# Reshaping a minibinder against D-aminoacyl-tRNA deacylase

Our target is D-aminoacyl-tRNA deacylase from Streptococcus agalactiae serotype Ia, an enzyme that removes D-amino acids from mischarged tRNAs. The site we are looking at spans two helical stretches and a neighbouring strand.

Here is the target: MKIIIQRVNQASVSIEDDVVGSIEKGLVLLVGIAPEDTTEDIAYAVRKITSMRIFSDDEGRMNLSIQDIKGSVLSISQFTLFADTKKGNRPAFTGAADPVKANQFYDIFNQELANHVSVETGQFGADMQVSLINDGPVTIVLDTKNK

And here is our starting minibinder, 94 residues long: EEEYSADFEATVDGKTVEGYIEVTLKKGKITRIKARIKDKDGKKYIDASEDGILLYVKVEDDKLKILGIALDAKDLKDEDDEDFKVTIKDHKKR

At the outset, binder T31 and I33 pair backbone to backbone with target V119 and A114, and binder K26 forms a salt bridge with target E120. Binder L54 and Y56 lie against the helices, while the loop carrying A73 and K74 reaches target T39.

All the structures and outcomes here are computed, so our verdicts describe predicted interface quality, untested by experiment. We compare each variant with the best design so far, which we call the working design.

## Y56F

We begin with Y56F, which is a far poorer predicted binder. The tyrosine, on binder strand 5, rests against target Q104, D107, I108 and Q111. With phenylalanine, the binder cannot be placed reliably, so we have no new contacts to inspect. Only the hydroxyl is gone, which suggests that this largely polar patch of helix favors a ring with a polar tip.

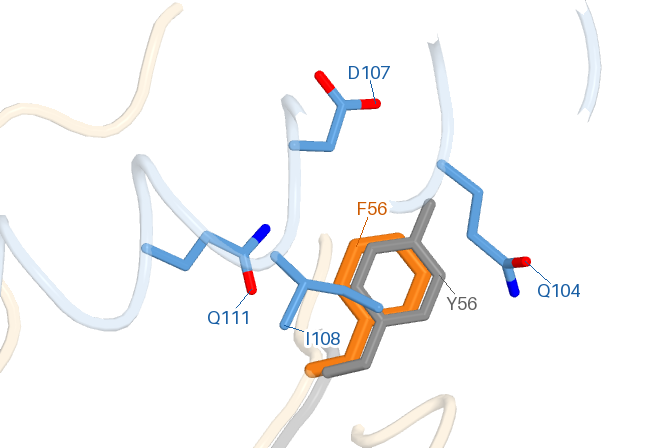
Y56F beside target Q104, D107, I108 and Q111, with the old side chain gray, the new one orange and target residues blue. Here and below, any dashes link polar atoms that lie close in one sampled model; the discussion ignores those that don't recur across predictions.

## L76A

The loop substitution L76A is predicted to weaken binding. Leucine only grazes target T39, Q104 and I108, and alanine settles against T39. Elsewhere, binder R32 and S49 gain contacts around target H116, but binder Y56 loses target Q104 and binder A70 loses target T39. Perhaps the leucine helps set how the binder sits.

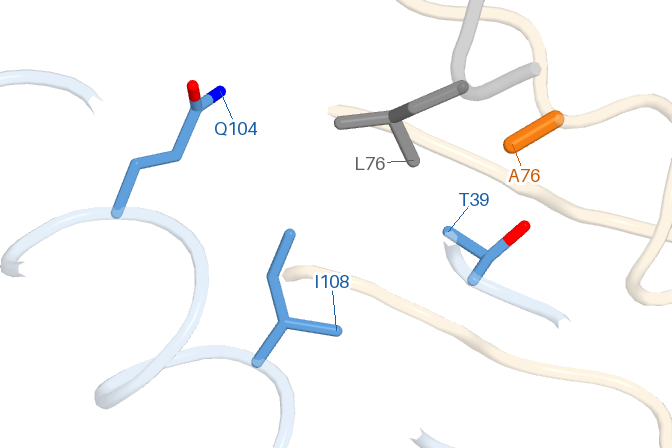
L76A with target T39, Q104 and I108.

## A73F

With A73F, in the same loop, predicted binding is improved. Alanine touches target E40 and makes a backbone hydrogen bond to target T39. Phenylalanine keeps both, adds a backbone-to-backbone bond with E40, and reaches target A43. The ring plausibly covers helix surface that a methyl group leaves exposed. We carry A73F forward.

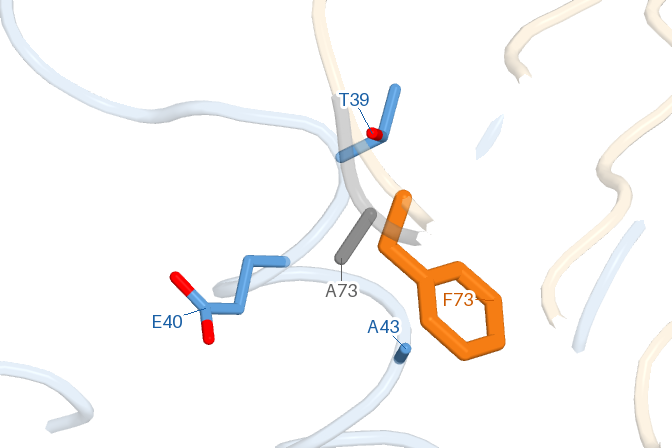
A73F with target T39, E40 and A43.

## L54G+K58E

Now take L54G+K58E, both on strand 5: the predicted effect is strongly negative. Leucine lies across target T39, I108 and E112, whereas glycine merely brushes target N115. Binder R32 shifts its contacts, and binder I33 and Y56 lose some packing. Position 58 has no lasting contact either way. Losing the leucine's bulk and stiffness is a likely cause, but we cannot separate it from the charge reversal.

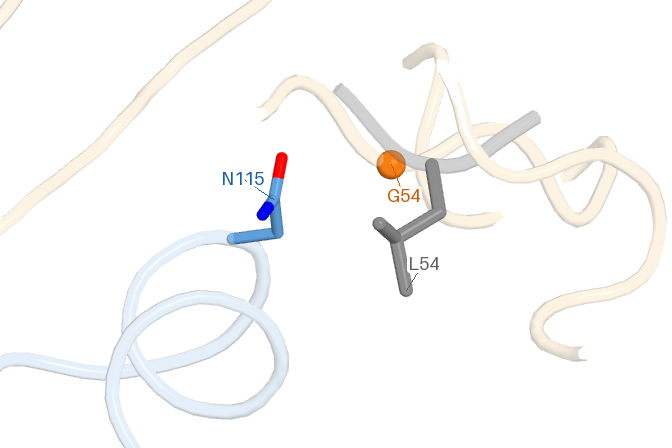
L54G near target N115, with the old binder laid onto the new pose.

## L55Y+F73D

The pair L55Y+F73D is predicted to be harmful. On strand 5, leucine skims target Q111 and E112, and tyrosine skims only Q111. In the loop, aspartate still touches target E40 but gives up the backbone bonds and the contact with target A43. Binder L54 and Y56 also lose contacts. An acid beside E40 may be repelled, though either substitution could be responsible.

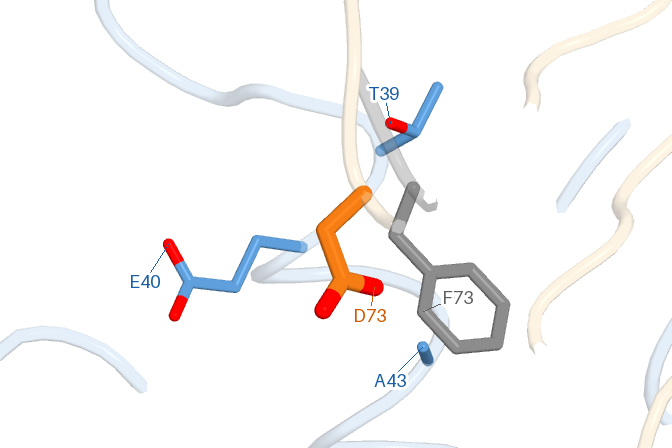
F73D with target T39, E40 and A43.

## R32L+A35E

For R32L+A35E, both on strand 3, predicted binding is essentially unchanged. Arginine bonds to the backbone of target A114 and lies against V117 and S118; leucine retains only S118. Glutamate keeps alanine's backbone bond to target N115 and adds a side-chain bond and packing there, but brings negative charge near target E112. Gains and losses may cancel, and we keep neither substitution.

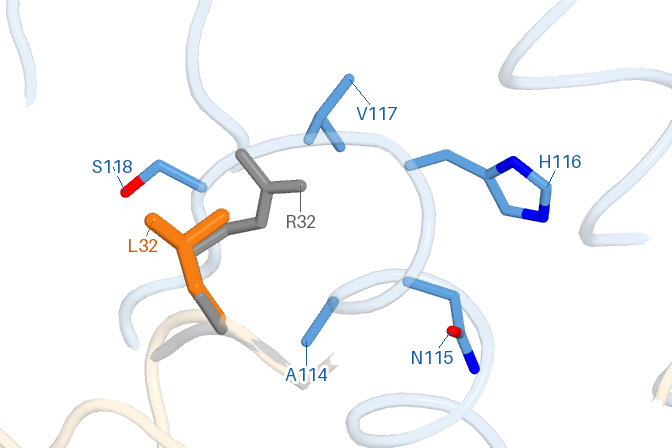
R32L with target A114, N115, H116, V117 and S118.

## T31I

Staying on strand 3, T31I gives a poorer predicted binder. Both residues pair with the backbone of target V119 and rest against it, so the local contacts do not explain this. Binder I33 does lose its contact with target Q111, hinting that the larger, nonpolar side chain nudges the strand.

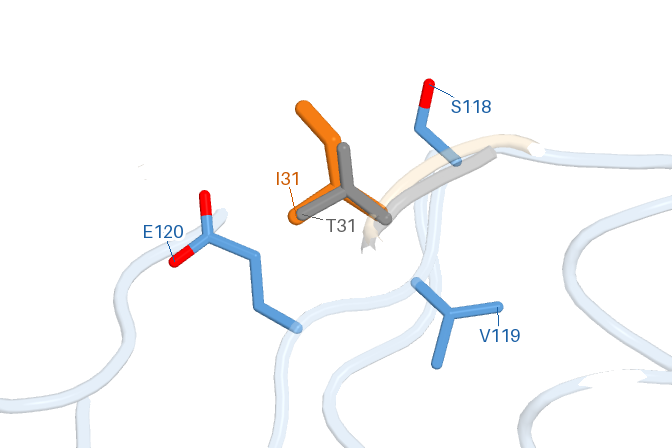
T31I with target S118, V119 and E120.

## K27R

K27R is predicted to be harmless, with no clear benefit. This loop lysine has only a glancing contact with target V19, while arginine leans on target V20 and forms a salt bridge with E120. Why no gain? Possibly an exposed salt bridge adds little when binder K26 already pairs with that glutamate. The lysine stays.

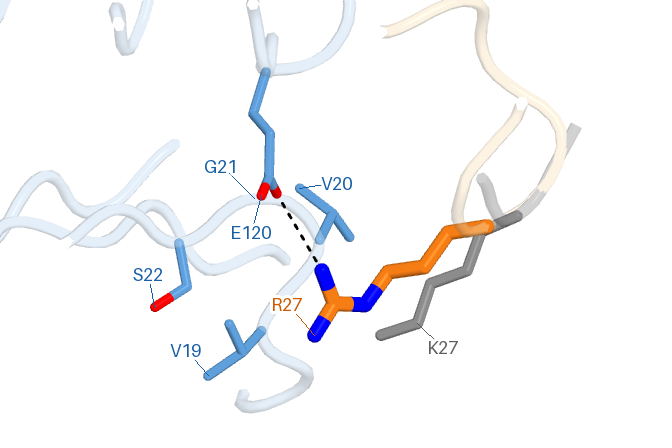
K27R with target V19, V20, G21, S22 and E120.

## L55D

Back on strand 5, L55D is predicted to weaken binding severely. Leucine hardly reaches target Q111 and E112, yet with aspartate no dependable bound arrangement emerges. Side chains alternate faces along a strand, so with binder L54 and Y56 facing the target, L55 probably points into the binder's core. A charge there could disrupt the fold that presents its neighbours.

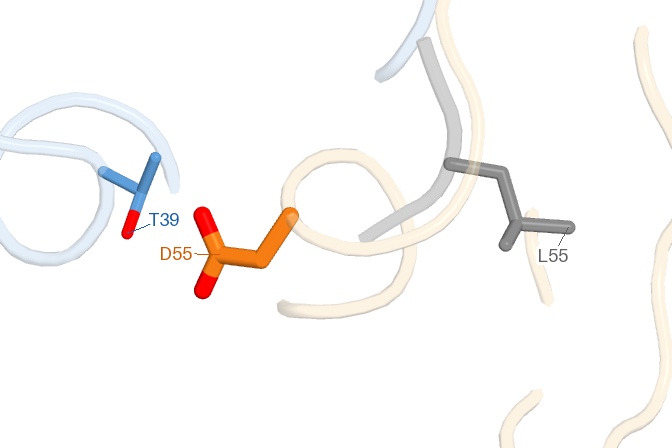
L55D with target T39, the variant laid onto the earlier design's pose.

## A35S

For A35S, on strand 3, the predicted effect is positive. Serine preserves alanine's backbone bond to target N115 and adds a hydrogen bond through its hydroxyl. Binder R32 also gains a bond to the N115 backbone. Recall that glutamate reached this asparagine too; serine may suit it better by bringing no charge near target E112, although R32L clouds that comparison. A35S joins A73F in the working design.

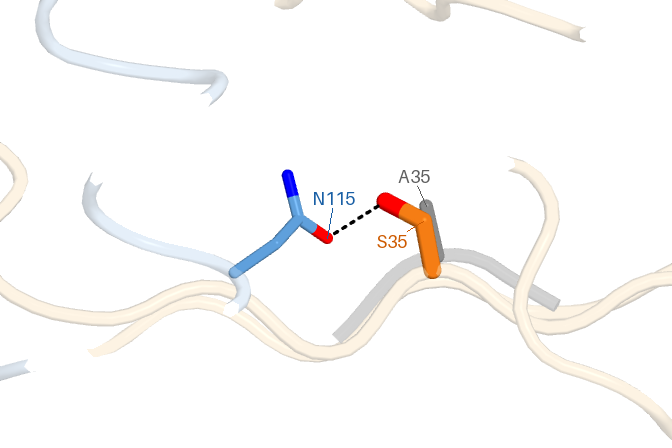
A35S with target N115.

## L76A on the A35S+A73F design

We meet L76A again, and here predicted binding is sharply reduced. Leucine lightly touches target Q104 and I108, while alanine makes no persistent contact. As before, binder A70 loses target T39. Such small changes do not account for so large an effect, but both results fit a role for the leucine in bracing the loop.

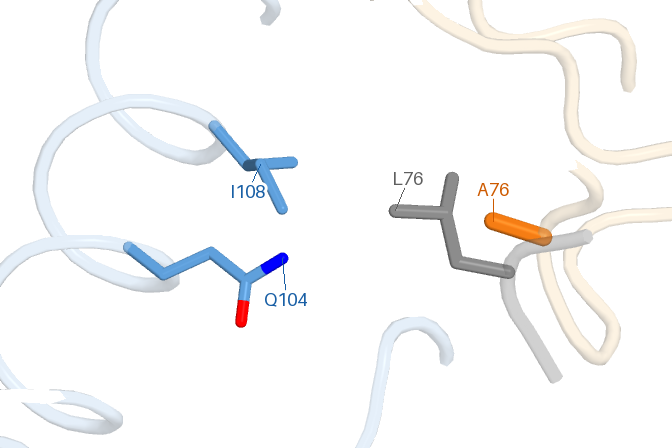
L76A with target Q104 and I108.

## F73R

F73R is predicted to be very harmful. Arginine holds the loop's backbone bond to target T39 and lies against E40, but phenylalanine's backbone bond to E40 and its contact with target A43 disappear. You might expect a salt bridge with E40, yet none appears. A long, flexible, charged side chain seems to fit here less well than a ring.

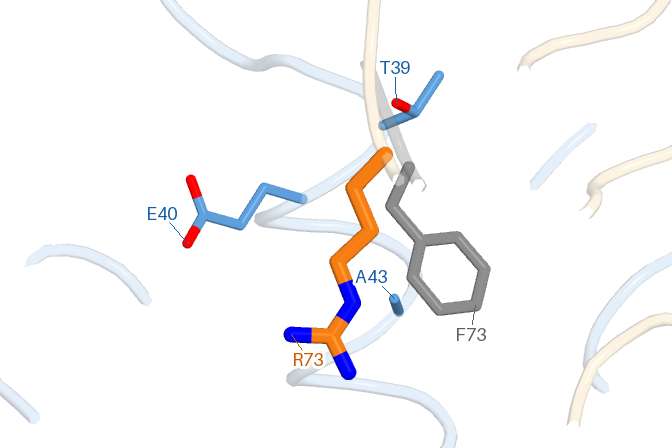
F73R with target T39, E40 and A43.

## I33R+F73H

The variant I33R+F73H is a better predicted binder. On strand 3, isoleucine sits against target Q111, A114 and N115. Arginine keeps the backbone pairing with A114 and the packing against Q111 and A114, and adds hydrogen bonds to Q111 and N115 and a salt bridge with target E112. Binder I30 now reaches target Q111, although binder S35 loses its backbone bond to target N115.

In the loop, histidine keeps the bond to target T39 and touches E40, without phenylalanine's E40 backbone bond or A43 contact. Arginine's match to a polar, acidic patch is a tempting explanation, but neither substitution is tested alone. We carry both forward.

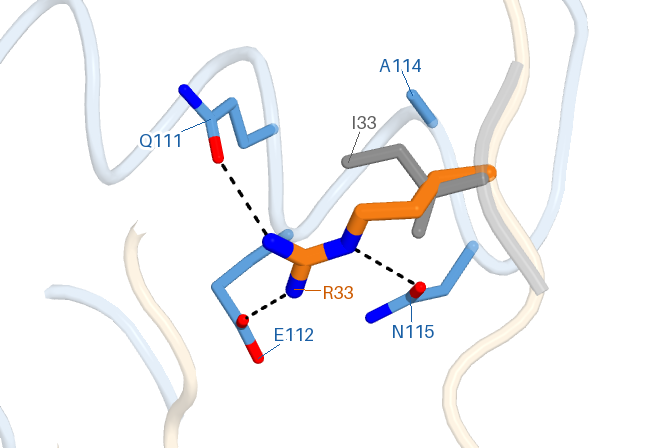
I33R with target Q111, E112, A114 and N115.

## K27D+K74F

Replacing two loop lysines, in K27D+K74F, has a negative predicted effect. Position 27 loses its faint contact with target V19, and position 74 keeps its backbone bond to target T39. The contacts tell us little. Both changes make the binder less positive near target glutamates, E120 and E40, which may reduce attraction.

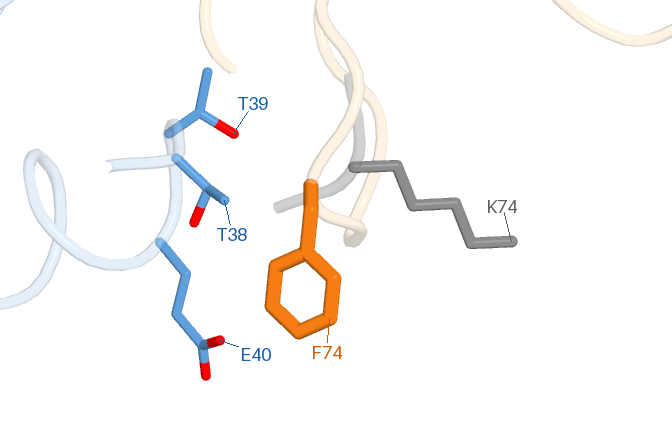
K74F with target T38, T39 and E40.

## V57S

With V57S, on strand 5, predicted binding is about unchanged. Serine retains valine's backbone bond to target Q111 and adds a side-chain bond to it, while binder S35 loses its bond to target N115. This looks like an even trade, and the working design keeps valine.

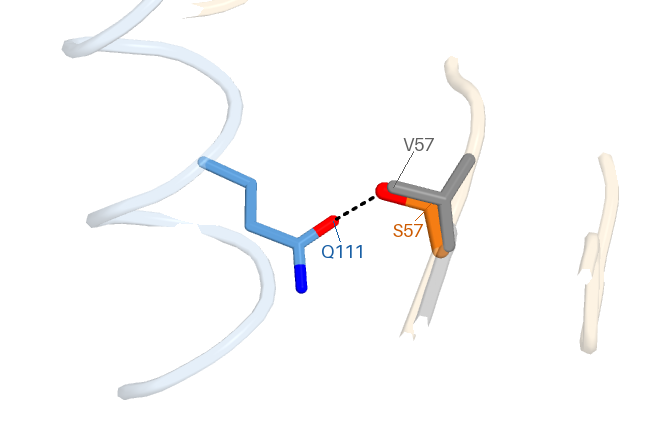
V57S with target Q111.

## L55Y

On its own, L55Y is predicted to weaken binding. Leucine's marginal contacts with target Q111 and E112 give way to a backbone bond to E112. Meanwhile, binder R32 loses its bond to the target N115 backbone, and binder L54 loses target I108, as it did in L55Y+F73D. The bulky ring may distort strand 5, so leucine remains.

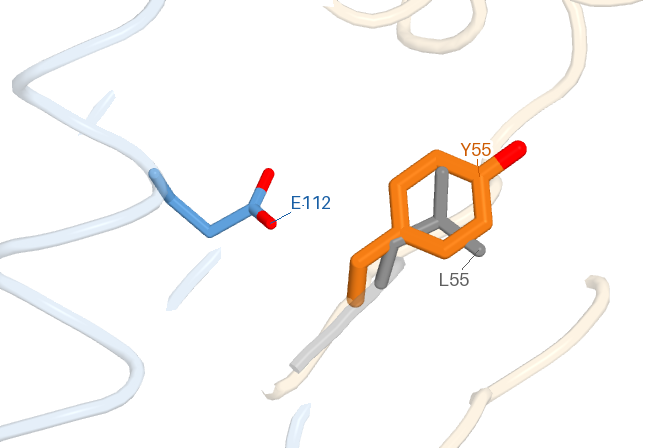
L55Y with target E112.

## I33R+A35S+A73H

Our best design overall differs from the start by I33R+A35S+A73H. It is a far better predicted binder, and its interface is modelled with confidence.

Here is its sequence: EEEYSADFEATVDGKTVEGYIEVTLKKGKITRRKSRIKDKDGKKYIDASEDGILLYVKVEDDKLKILGIALDHKDLKDEDDEDFKVTIKDHKKR

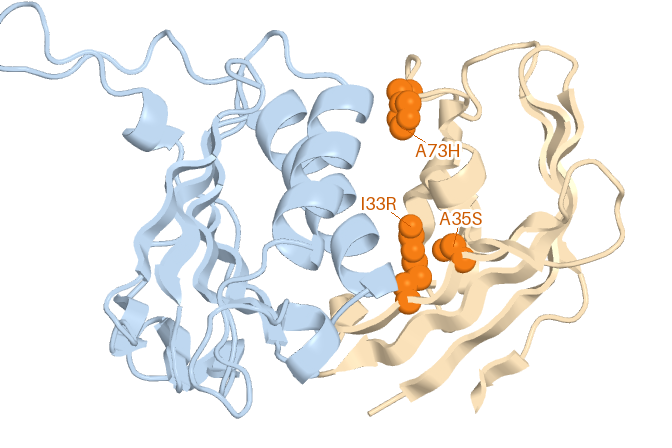
The whole final complex, with the target pale blue, the binder pale orange and side chains that differ from the start as orange spheres.

So what does this target want? The predictions favor a binder strand that engages the target's backbone: K29 bonds to target T121 and G122, T31 to target V119, and R32 and R33 to target A114. They favor polar side chains facing target Q111, E112 and N115, namely a small hydroxyl at binder position 35 and, tested only alongside H73, arginine at 33.

Against the helices, they favor tyrosine at binder position 56 and probably a hydrophobic side chain at 54, with leucines at 55 and 76 in apparent supporting roles. At binder position 73, facing target T39 and E40, they favor a ring: phenylalanine has direct support, and histidine has support in combination with R33.

The predictions argue against removing the hydroxyl at binder position 56, putting isoleucine at 31, placing a charge at 73, shortening L76, or replacing L55 with aspartate or tyrosine. And an extra polar contact, as at binder position 27 or 57, is not by itself enough to improve predicted binding.